# Substitutions in a minibinder against tyrosine phosphatase-like protein N2

A site built from helices, strands and loops poses two chemical problems at once. Nonpolar side chains must be covered closely enough to exclude water, while any polar group buried along with them needs a new hydrogen-bonding partner. Here the site belonged to tyrosine phosphatase-like protein N2 from Bracoviriform, and the binder had 66 residues. All structures and binding outcomes were computed predictions, and none was tested by experiment.

Target sequence: MQGPMKNTVADFWKVVWQQHSHVIVMLTKIKEGGNEKCHQYWCPYEDNLLVTEEYTIKTLRVTVRPNYIRTFLEITDKTTQRSRKITHFQCLHWPEHSMPSDLAWFIDFIKMTNRVRKAVHEDILGRFQRVF

Starting binder sequence: QKYYDYPGGKIYEFKLGGRIVFALNFSDLDEADLKAMVPIFLRAIERSSSKKIRKIVKMALEELSK

The two are predicted to dock like this:
Amino acid sequence: MQGPMKNTVADFWKVVWQQHSHVIVMLTKIKEGGNEKCHQYWCPYEDNLLVTEEYTIKTLRVTVRPNYIRTFLEITDKTTQRSRKITHFQCLHWPEHSMPSDLAWFIDFIKMTNRVRKAVHEDILGRFQRVF
Amino acid sequence: QKYYDYPGGKIYEFKLGGRIVFALNFSDLDEADLKAMVPIFLRAIERSSSKKIRKIVKMALEELSK
Repeated sequence: MQGPMKNTVADFWKVVWQQHSHVIVMLTKIKEGGNEKCHQYWCPYEDNLLVTEEYTIKTLRVTVRPNYIRTFLEITDKTTQRSRKITHFQCLHWPEHSMPSDLAWFIDFIKMTNRVRKAVHEDILGRFQRVF
Repeated sequence: QKYYDYPGGKIYEFKLGGRIVFALNFSDLDEADLKAMVPIFLRAIERSSSKKIRKIVKMALEELSK
């Protein structure tokens, strides 16, 4: 489905930009669609771009770990040419047995995503404080 | 656009190509924020999962409420 899925991707990035989101967490099993570049809302390969009407989304680095994939992205607003860094986490862990190990892992995963966001935020905040 | 409020901000939920994606806009998280966020993610997994996985998620949600 070209139209609805394409508009949804554009709407997603618009929300990310407007809301100043710096971390994206994807919670689903990846079905690697071999031949289909379909409907990806980011490019999974370094130095590649996804282009929407208002933004470009460049993949800067991909780090693969057993339970998640971390992707550093750069979103650029085409109108203003302003850019922001975004960290994307694809969760590869899916519950297999009950607590406490699955819950503990998920909590640690969320804490990790927040720790990365805090490092980016503190750099941005430091620049704002020096200017203001 | 579907979102959830928590003490530290908002979590925006999207369904993109059969995937559940969250965009987070918060500056700081404390333990209360984490406790609020984890159930939101777990319930999203539950909605997209088999009976076996839903049972596991239900048990996890009960443990969090202790």

A script chose the substitutions. Each variant was made from, and compared with, the best design so far, called the incumbent. Substituted positions always belong to the binder.

## The strands and their neighbors

Owing to F14→T + L16→Y + V21→S + L29→Q, the complex was predicted to weaken. F14 and L16 on strand 2 and V21 on strand 3 had converged on target F12 and surrounding residues, while L29, in a loop, had rested against target N114. The variant could not be placed reliably. Adding polar groups to a nonpolar cluster was a plausible cause, but no single substitution could be blamed.

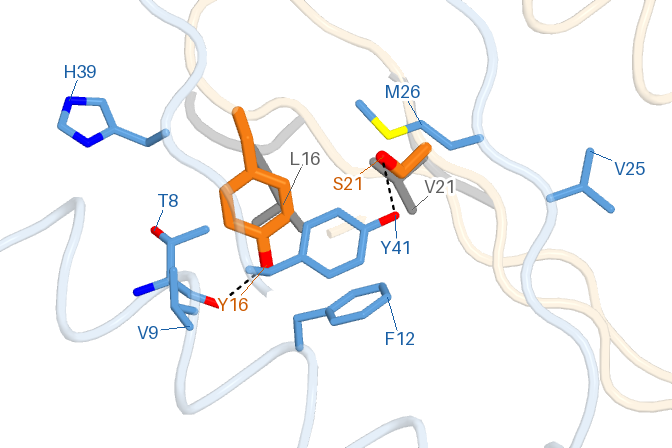
L16→Y and V21→S are shown near target T8, F12, M26 and Y41, with old side chains gray, new ones orange and target residues blue. Here and below, any dashes link polar atoms that lie close in one sampled model; the text counts only contacts that most of the models share.

L16→K, placed alone in the incumbent, appeared unfavorable to predicted binding. The leucine had nestled among target T8, F12 and Y41, and with lysine no dependable arrangement emerged. This largely nonpolar patch probably offered little compensation for stripping water from a charged amine.

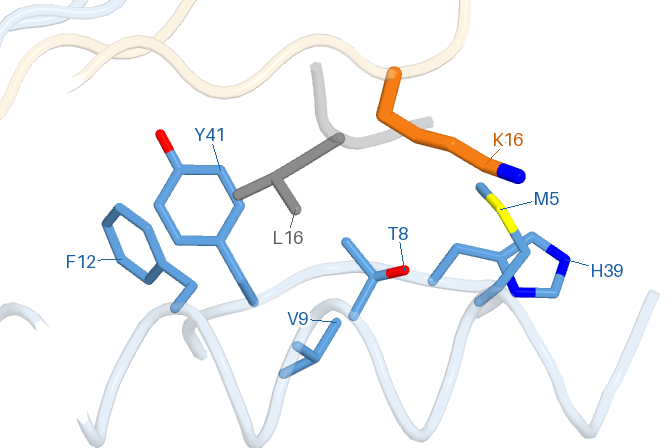
L16→K is overlaid on the earlier pose beside target T8, F12 and Y41.

Carrying L16→M + L64→I, the binder was expected to engage the target about as before. Methionine kept target T8 and Y41 and exchanged F12 for V9, suggesting that another flexible, nonpolar side chain could serve here. On helix 2, L64 had grazed target I107, whereas isoleucine lay against target L103. Neither substitution was kept.

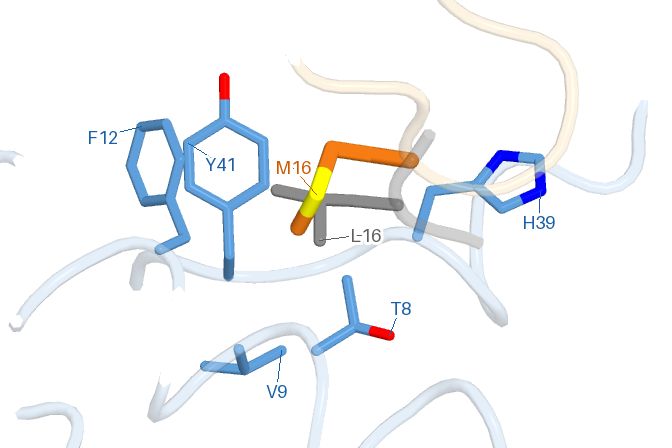
L16→M is shown with target T8, V9, F12 and Y41.

The I20→Y + L42→V substitutions left predicted affinity about unchanged. Position 20 on strand 3 bonded to target L27 through its backbone, which tyrosine could do as well as isoleucine. On helix 1, the shorter valine retained only a trace of the contact between L42 and target F106, while binder E63 and L64 settled against target I107. The incumbent remained.

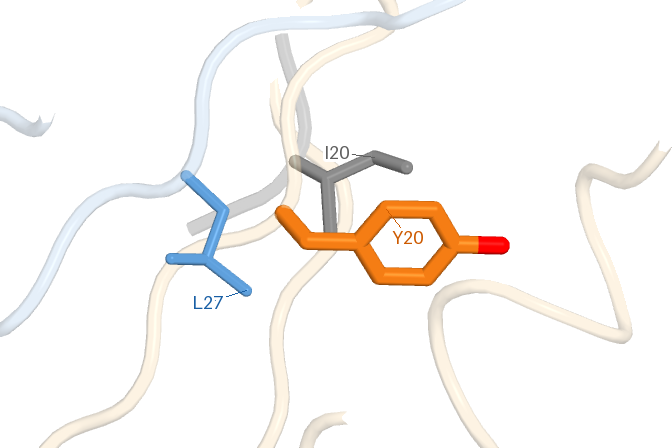
I20→Y is shown next to target L27.

Modelled binding after Q1→M + F14→L + G18→R + E63→Y was about the same. At the N terminus, methionine firmed up a faint contact with target V15, while L14 kept target F12 but gave up V15. Loop residue G18 had brushed target T28, and its replacement brought a positive charge close to target K31. Position 63 on helix 2 had no lasting contact in either form. Gains and costs may have cancelled, and the variant was set aside.

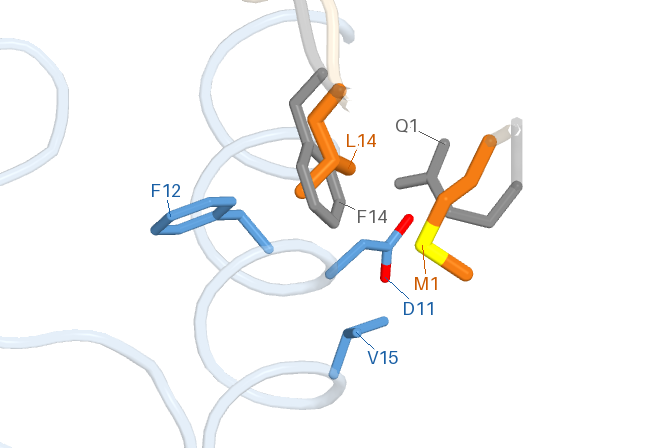
F14→L and Q1→M are shown with target D11, F12 and V15.

Owing to L16→A + F22→L + L24→I + I45→A, the modelled complex weakened, and its geometry became uncertain. On strand 3, F22 and L24 had paired with the backbone of target V25 and V23 and covered target L27 and V23. I45 on helix 1 had met target W94 and F106. Shrinking L16, F22 and I45 together probably removed too much nonpolar surface, though the individual costs were unresolved.

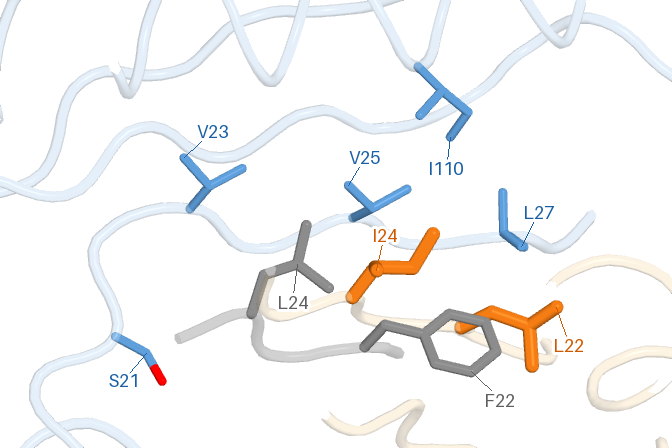
L24→I and F22→L are overlaid on the earlier pose near target V23, V25 and L27.

I20→M seemed inconsequential for predicted binding. The backbone hydrogen bonding to target L27 persisted, and binder F41 picked up a contact with target V25. As with tyrosine, the result suggested that this position contributed mainly through its main chain. The substitution was not retained.

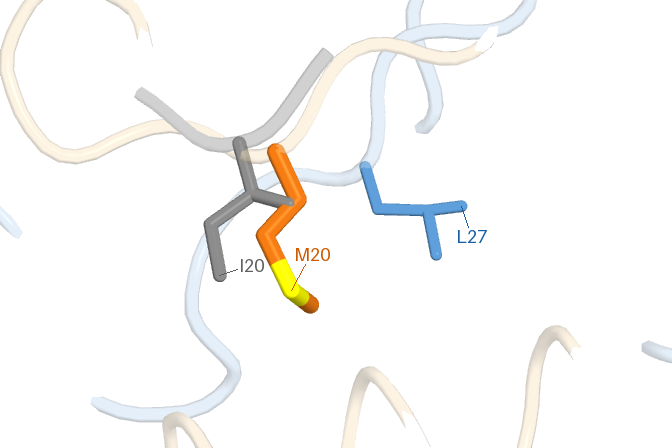
I20→M is shown beside target L27.

With F26→M + L29→Q + E63→S + L64→A, the binder was predicted to bind less readily and lacked a well-defined position on the target. In the loop after strand 3, F26 had skimmed target R117 and L29 had lain against target N114. On helix 2, E63 and L64 had contributed little direct contact. These sparse interactions did not readily explain the decline.

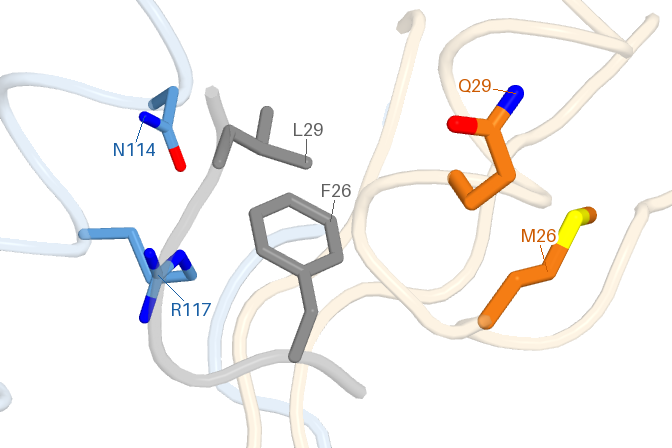
F26→M and L29→Q are overlaid on the earlier pose by target N114 and R117.

The F14→D + V38→I + I53→N + M59→A substitutions compromised predicted affinity, leaving no trustworthy model of the complex. F14 had covered target F12 and V15, and I53 on helix 2 had covered target W94 and P95. V38 on helix 1 had only just reached target I107, and M59 had no stable partner. Placing aspartate and asparagine against nonpolar surfaces was the likeliest cost, although neither was tested alone.

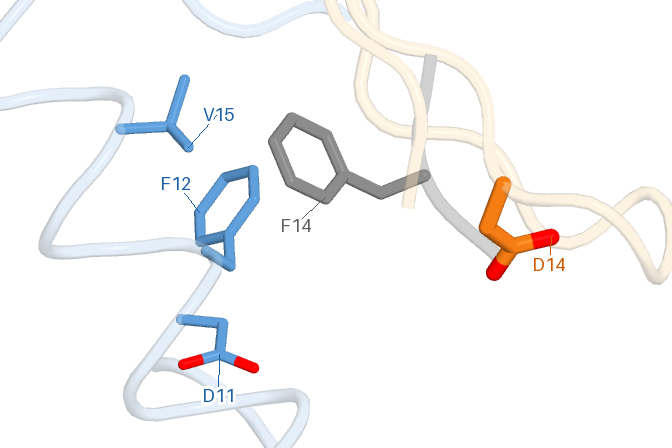
F14→D is overlaid on the earlier pose with target D11, F12 and V15.

Computed binding after A23→S was weaker. This strand 3 alanine had made only light contact with target V16, S21 and V23, yet the serine variant could not be positioned with any certainty. The added hydroxyl may have been crowded or left without a hydrogen-bonding partner. Even a lightly contacting residue could evidently be sensitive to a small change.

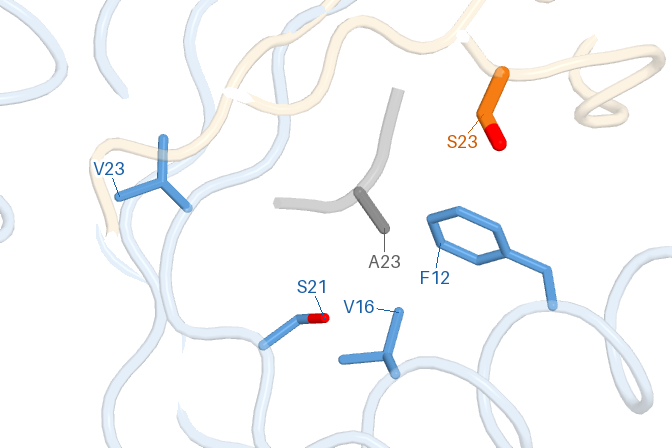
A23→S is overlaid on the earlier pose among target F12, V16, S21 and V23.

## The loops and the paired strand

Owing to N25→R + S27→A + L29→Y + K52→R, the complex was predicted to strengthen, and this variant became the incumbent. In the loop after strand 3, N25 had lain against target Q19, whereas arginine brushed the stretch from target Q19 to H22. A27 lacked the backbone hydrogen bond that S27 had made to target R117, and Y29 touched target N114 more lightly than leucine had. On helix 2, R52 skimmed target H97 as well as E96. Such faint contacts did not account for the gain, so all four substitutions went forward without individual credit.

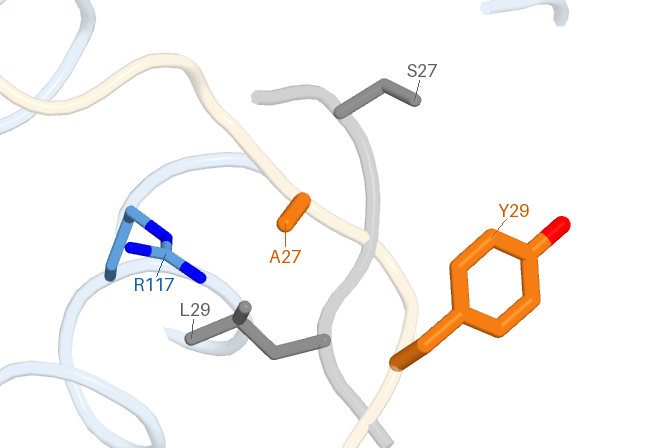
L29→Y and S27→A are shown near target R117, with the old binder overlaid on the new pose.

G17→N + D30→N, placed in the new incumbent, appeared highly unfavorable to predicted binding, and no reliable pose resulted. G17, in the turn between strands 2 and 3, had formed a backbone hydrogen bond to target Q40, while loop residue D30 had no persistent contact. The turn may have needed the compactness and flexibility of glycine, but an effect of removing the charge at position 30 could not be excluded.

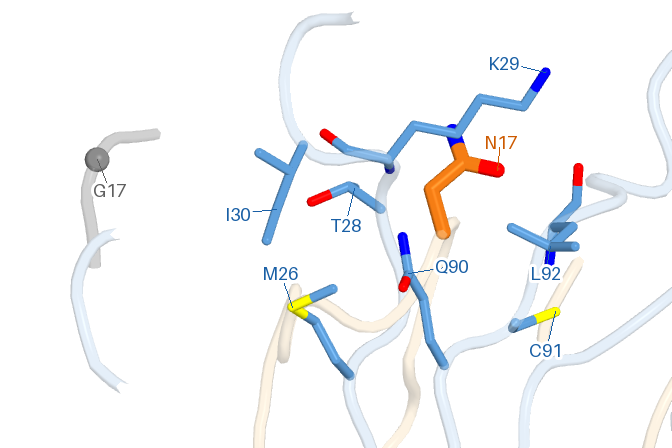
G17→N is overlaid on the earlier pose near target M26, T28, K29 and I30.

Bearing R19→H + F22→Y + L24→I + L64→H, the binder was expected to bind less readily. R19 on strand 3 had stretched across target M26, K29 and I30, whereas histidine met M26 and T28. Y22 and I24 preserved the backbone pairing and side-chain contacts of their predecessors, and H64 lost a marginal contact with target I107. Intact strand pairing was thus no guarantee of an equal result, and the source of the decline remained unclear.

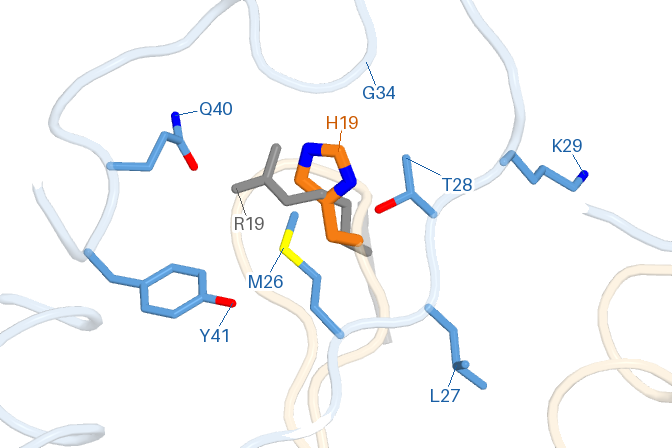
R19→H is shown with target M26, T28, K29 and Q40.

The F14→E + R19→K substitutions severely compromised predicted affinity, and the binder's placement became unreliable. Lysine preserved the charge of position 19, which had faced target M26, K29 and I30. Glutamate, however, put a carboxylate where phenylalanine had covered target F12 and V15. It was the stronger suspect, since variants with threonine or aspartate there had also declined while the one with leucine had held level.

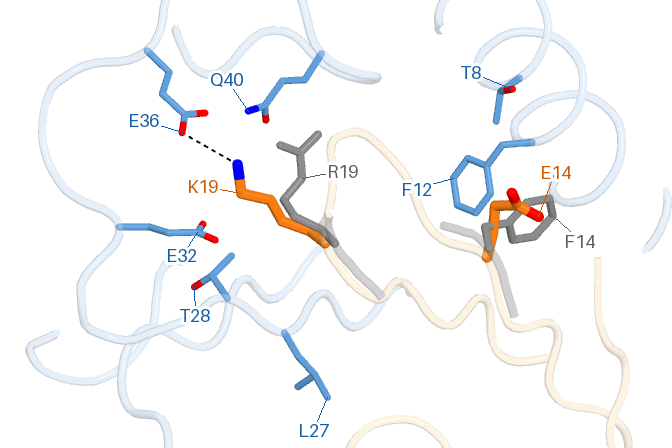
R19→K and F14→E are shown with target F12, T28, E32 and Q40.

Predicted binding after Y12→V + I20→M + R25→V + D28→Y was much weaker, with no settled pose. Y12 on strand 2 had leaned on target V15 and Q19 and hydrogen-bonded to the latter, a bond the valine side chain could not supply. Loop residues R25 and D28 had made only glancing contacts, with target Q19 to H22 and with target K118, respectively. Because I20→M had been neutral in the starting design, suspicion fell on the other three.

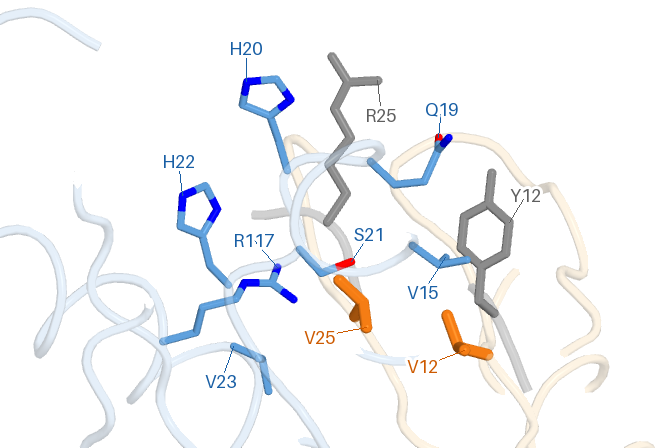
R25→V and Y12→V are overlaid on the earlier pose by target V15, Q19, H20 and H22.

Owing to I20→N + V21→M, the modelled complex weakened sharply and could no longer be defined with confidence. V21 had fitted among target F12, M26 and Y41, where the longer methionine may have lacked room. Asparagine also favors strand geometry less than isoleucine, tyrosine or methionine, and could have disturbed the backbone pairing with target L27. The two effects were not separated.

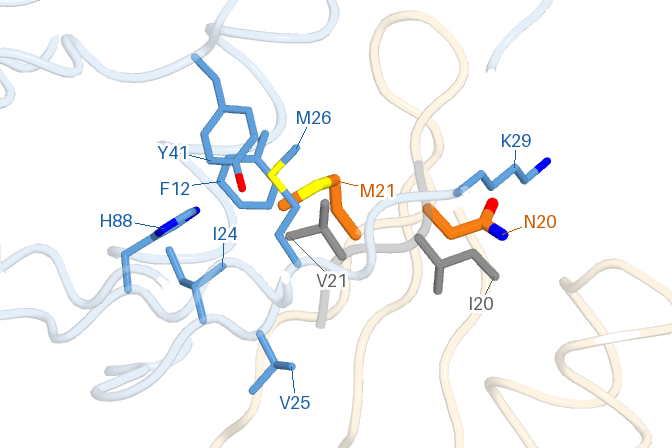
V21→M and I20→N are shown with target F12, V25, M26 and Y41.

R19→T + I53→M seemed favorable to predicted binding, and both substitutions entered the incumbent. Threonine kept the contact with target M26 but gave up K29 and I30. On helix 2, I53 had by then only grazed target P95 and E96, and methionine had no consistent partner. Binder L34 also lost its contact with target K111. The contacts therefore did not explain the improvement, although threonine suits a strand and may have relieved repulsion from target K29.

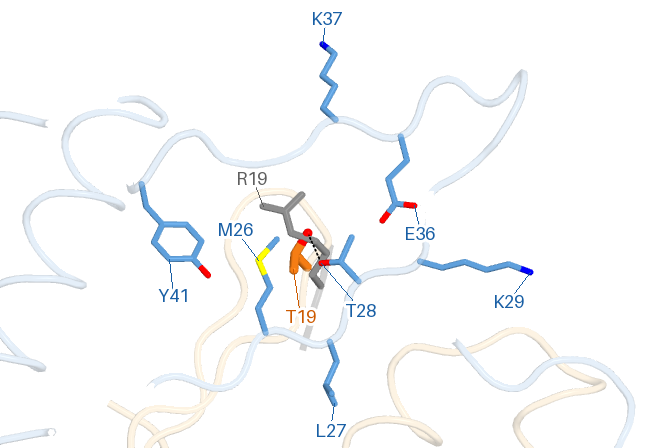
R19→T is shown with target M26, T28, K29 and Y41.

With F26→D, the binder was predicted to bind more readily, and the substitution was kept. The loop phenylalanine had by this stage rested against target H22, whereas aspartate only skimmed target H22 and V23. Elsewhere, binder Y29 gained a hydrogen bond to target T113, V38 closed on target I107, and I45 reached target L103. Contacts of L42 with target F106 and of I45 with target L27 disappeared. The benefit was probably indirect, with the smaller, polar residue letting the loop and helix 1 settle differently.

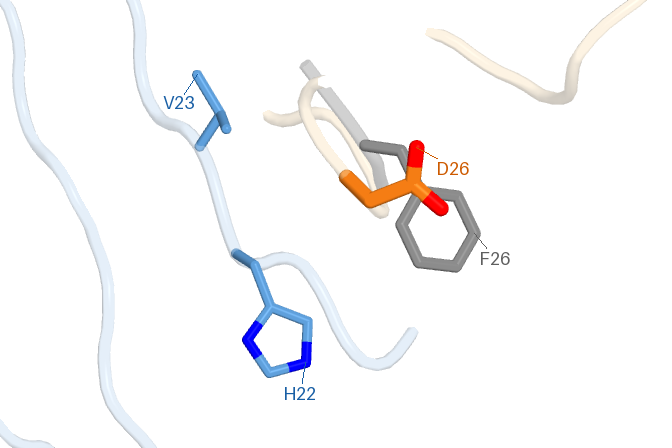
F26→D is shown beside target H22 and V23.

## The interface as a whole

The best design combined R19→T + N25→R + F26→D + S27→A + L29→Y + K52→R + I53→M. Its predicted binding was far better than that of the starting design, and its interface was modelled with confidence.

Final binder sequence: QKYYDYPGGKIYEFKLGGTIVFALRDADYDEADLKAMVPIFLRAIERSSSKRMRKIVKMALEELSK

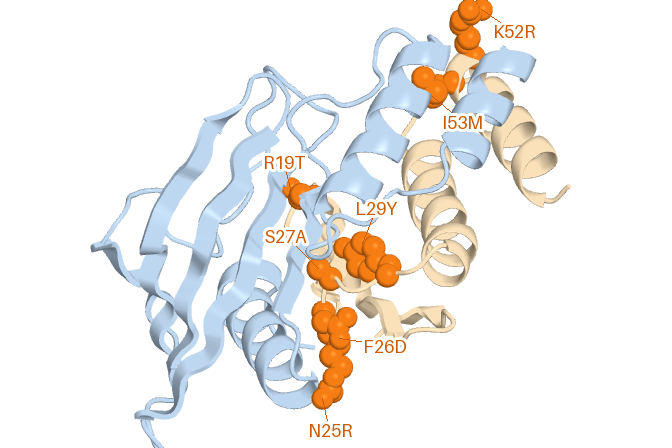
The whole final complex is shown with the target pale blue, the binder pale orange and the side chains that differ from the start as orange spheres.

The predictions favored a binder that paired its backbone with the target's strand, using positions 20, 22, 24 and 25 against target L27, V25, V23 and H22. Beside this pairing, they favored nonpolar cover for the patch around target F12: phenylalanine or leucine at 14, leucine or methionine at 16, and valine at 21. Y12 added a hydrogen bond to target Q19, and position 20 accepted isoleucine, tyrosine or methionine.

The helices supplied further nonpolar contacts. In the final model, binder V38, F41 and I45 covered target W94, L103, F106, I107 and I110, while M53, I56 and A60 reached target P95, L103, F128 and F132. Polar groups suited the margins, where Y29 hydrogen-bonded to target T113, and S50 and R52 to target S98. Aspartate was preferred to phenylalanine at 26.

The clearest things to avoid were lysine at 16 and serine at 23, each predicted to weaken binding on its own. Less direct evidence, from combined substitutions, argued against polar or acidic residues at 14 and against replacing Y12, G17 or V21.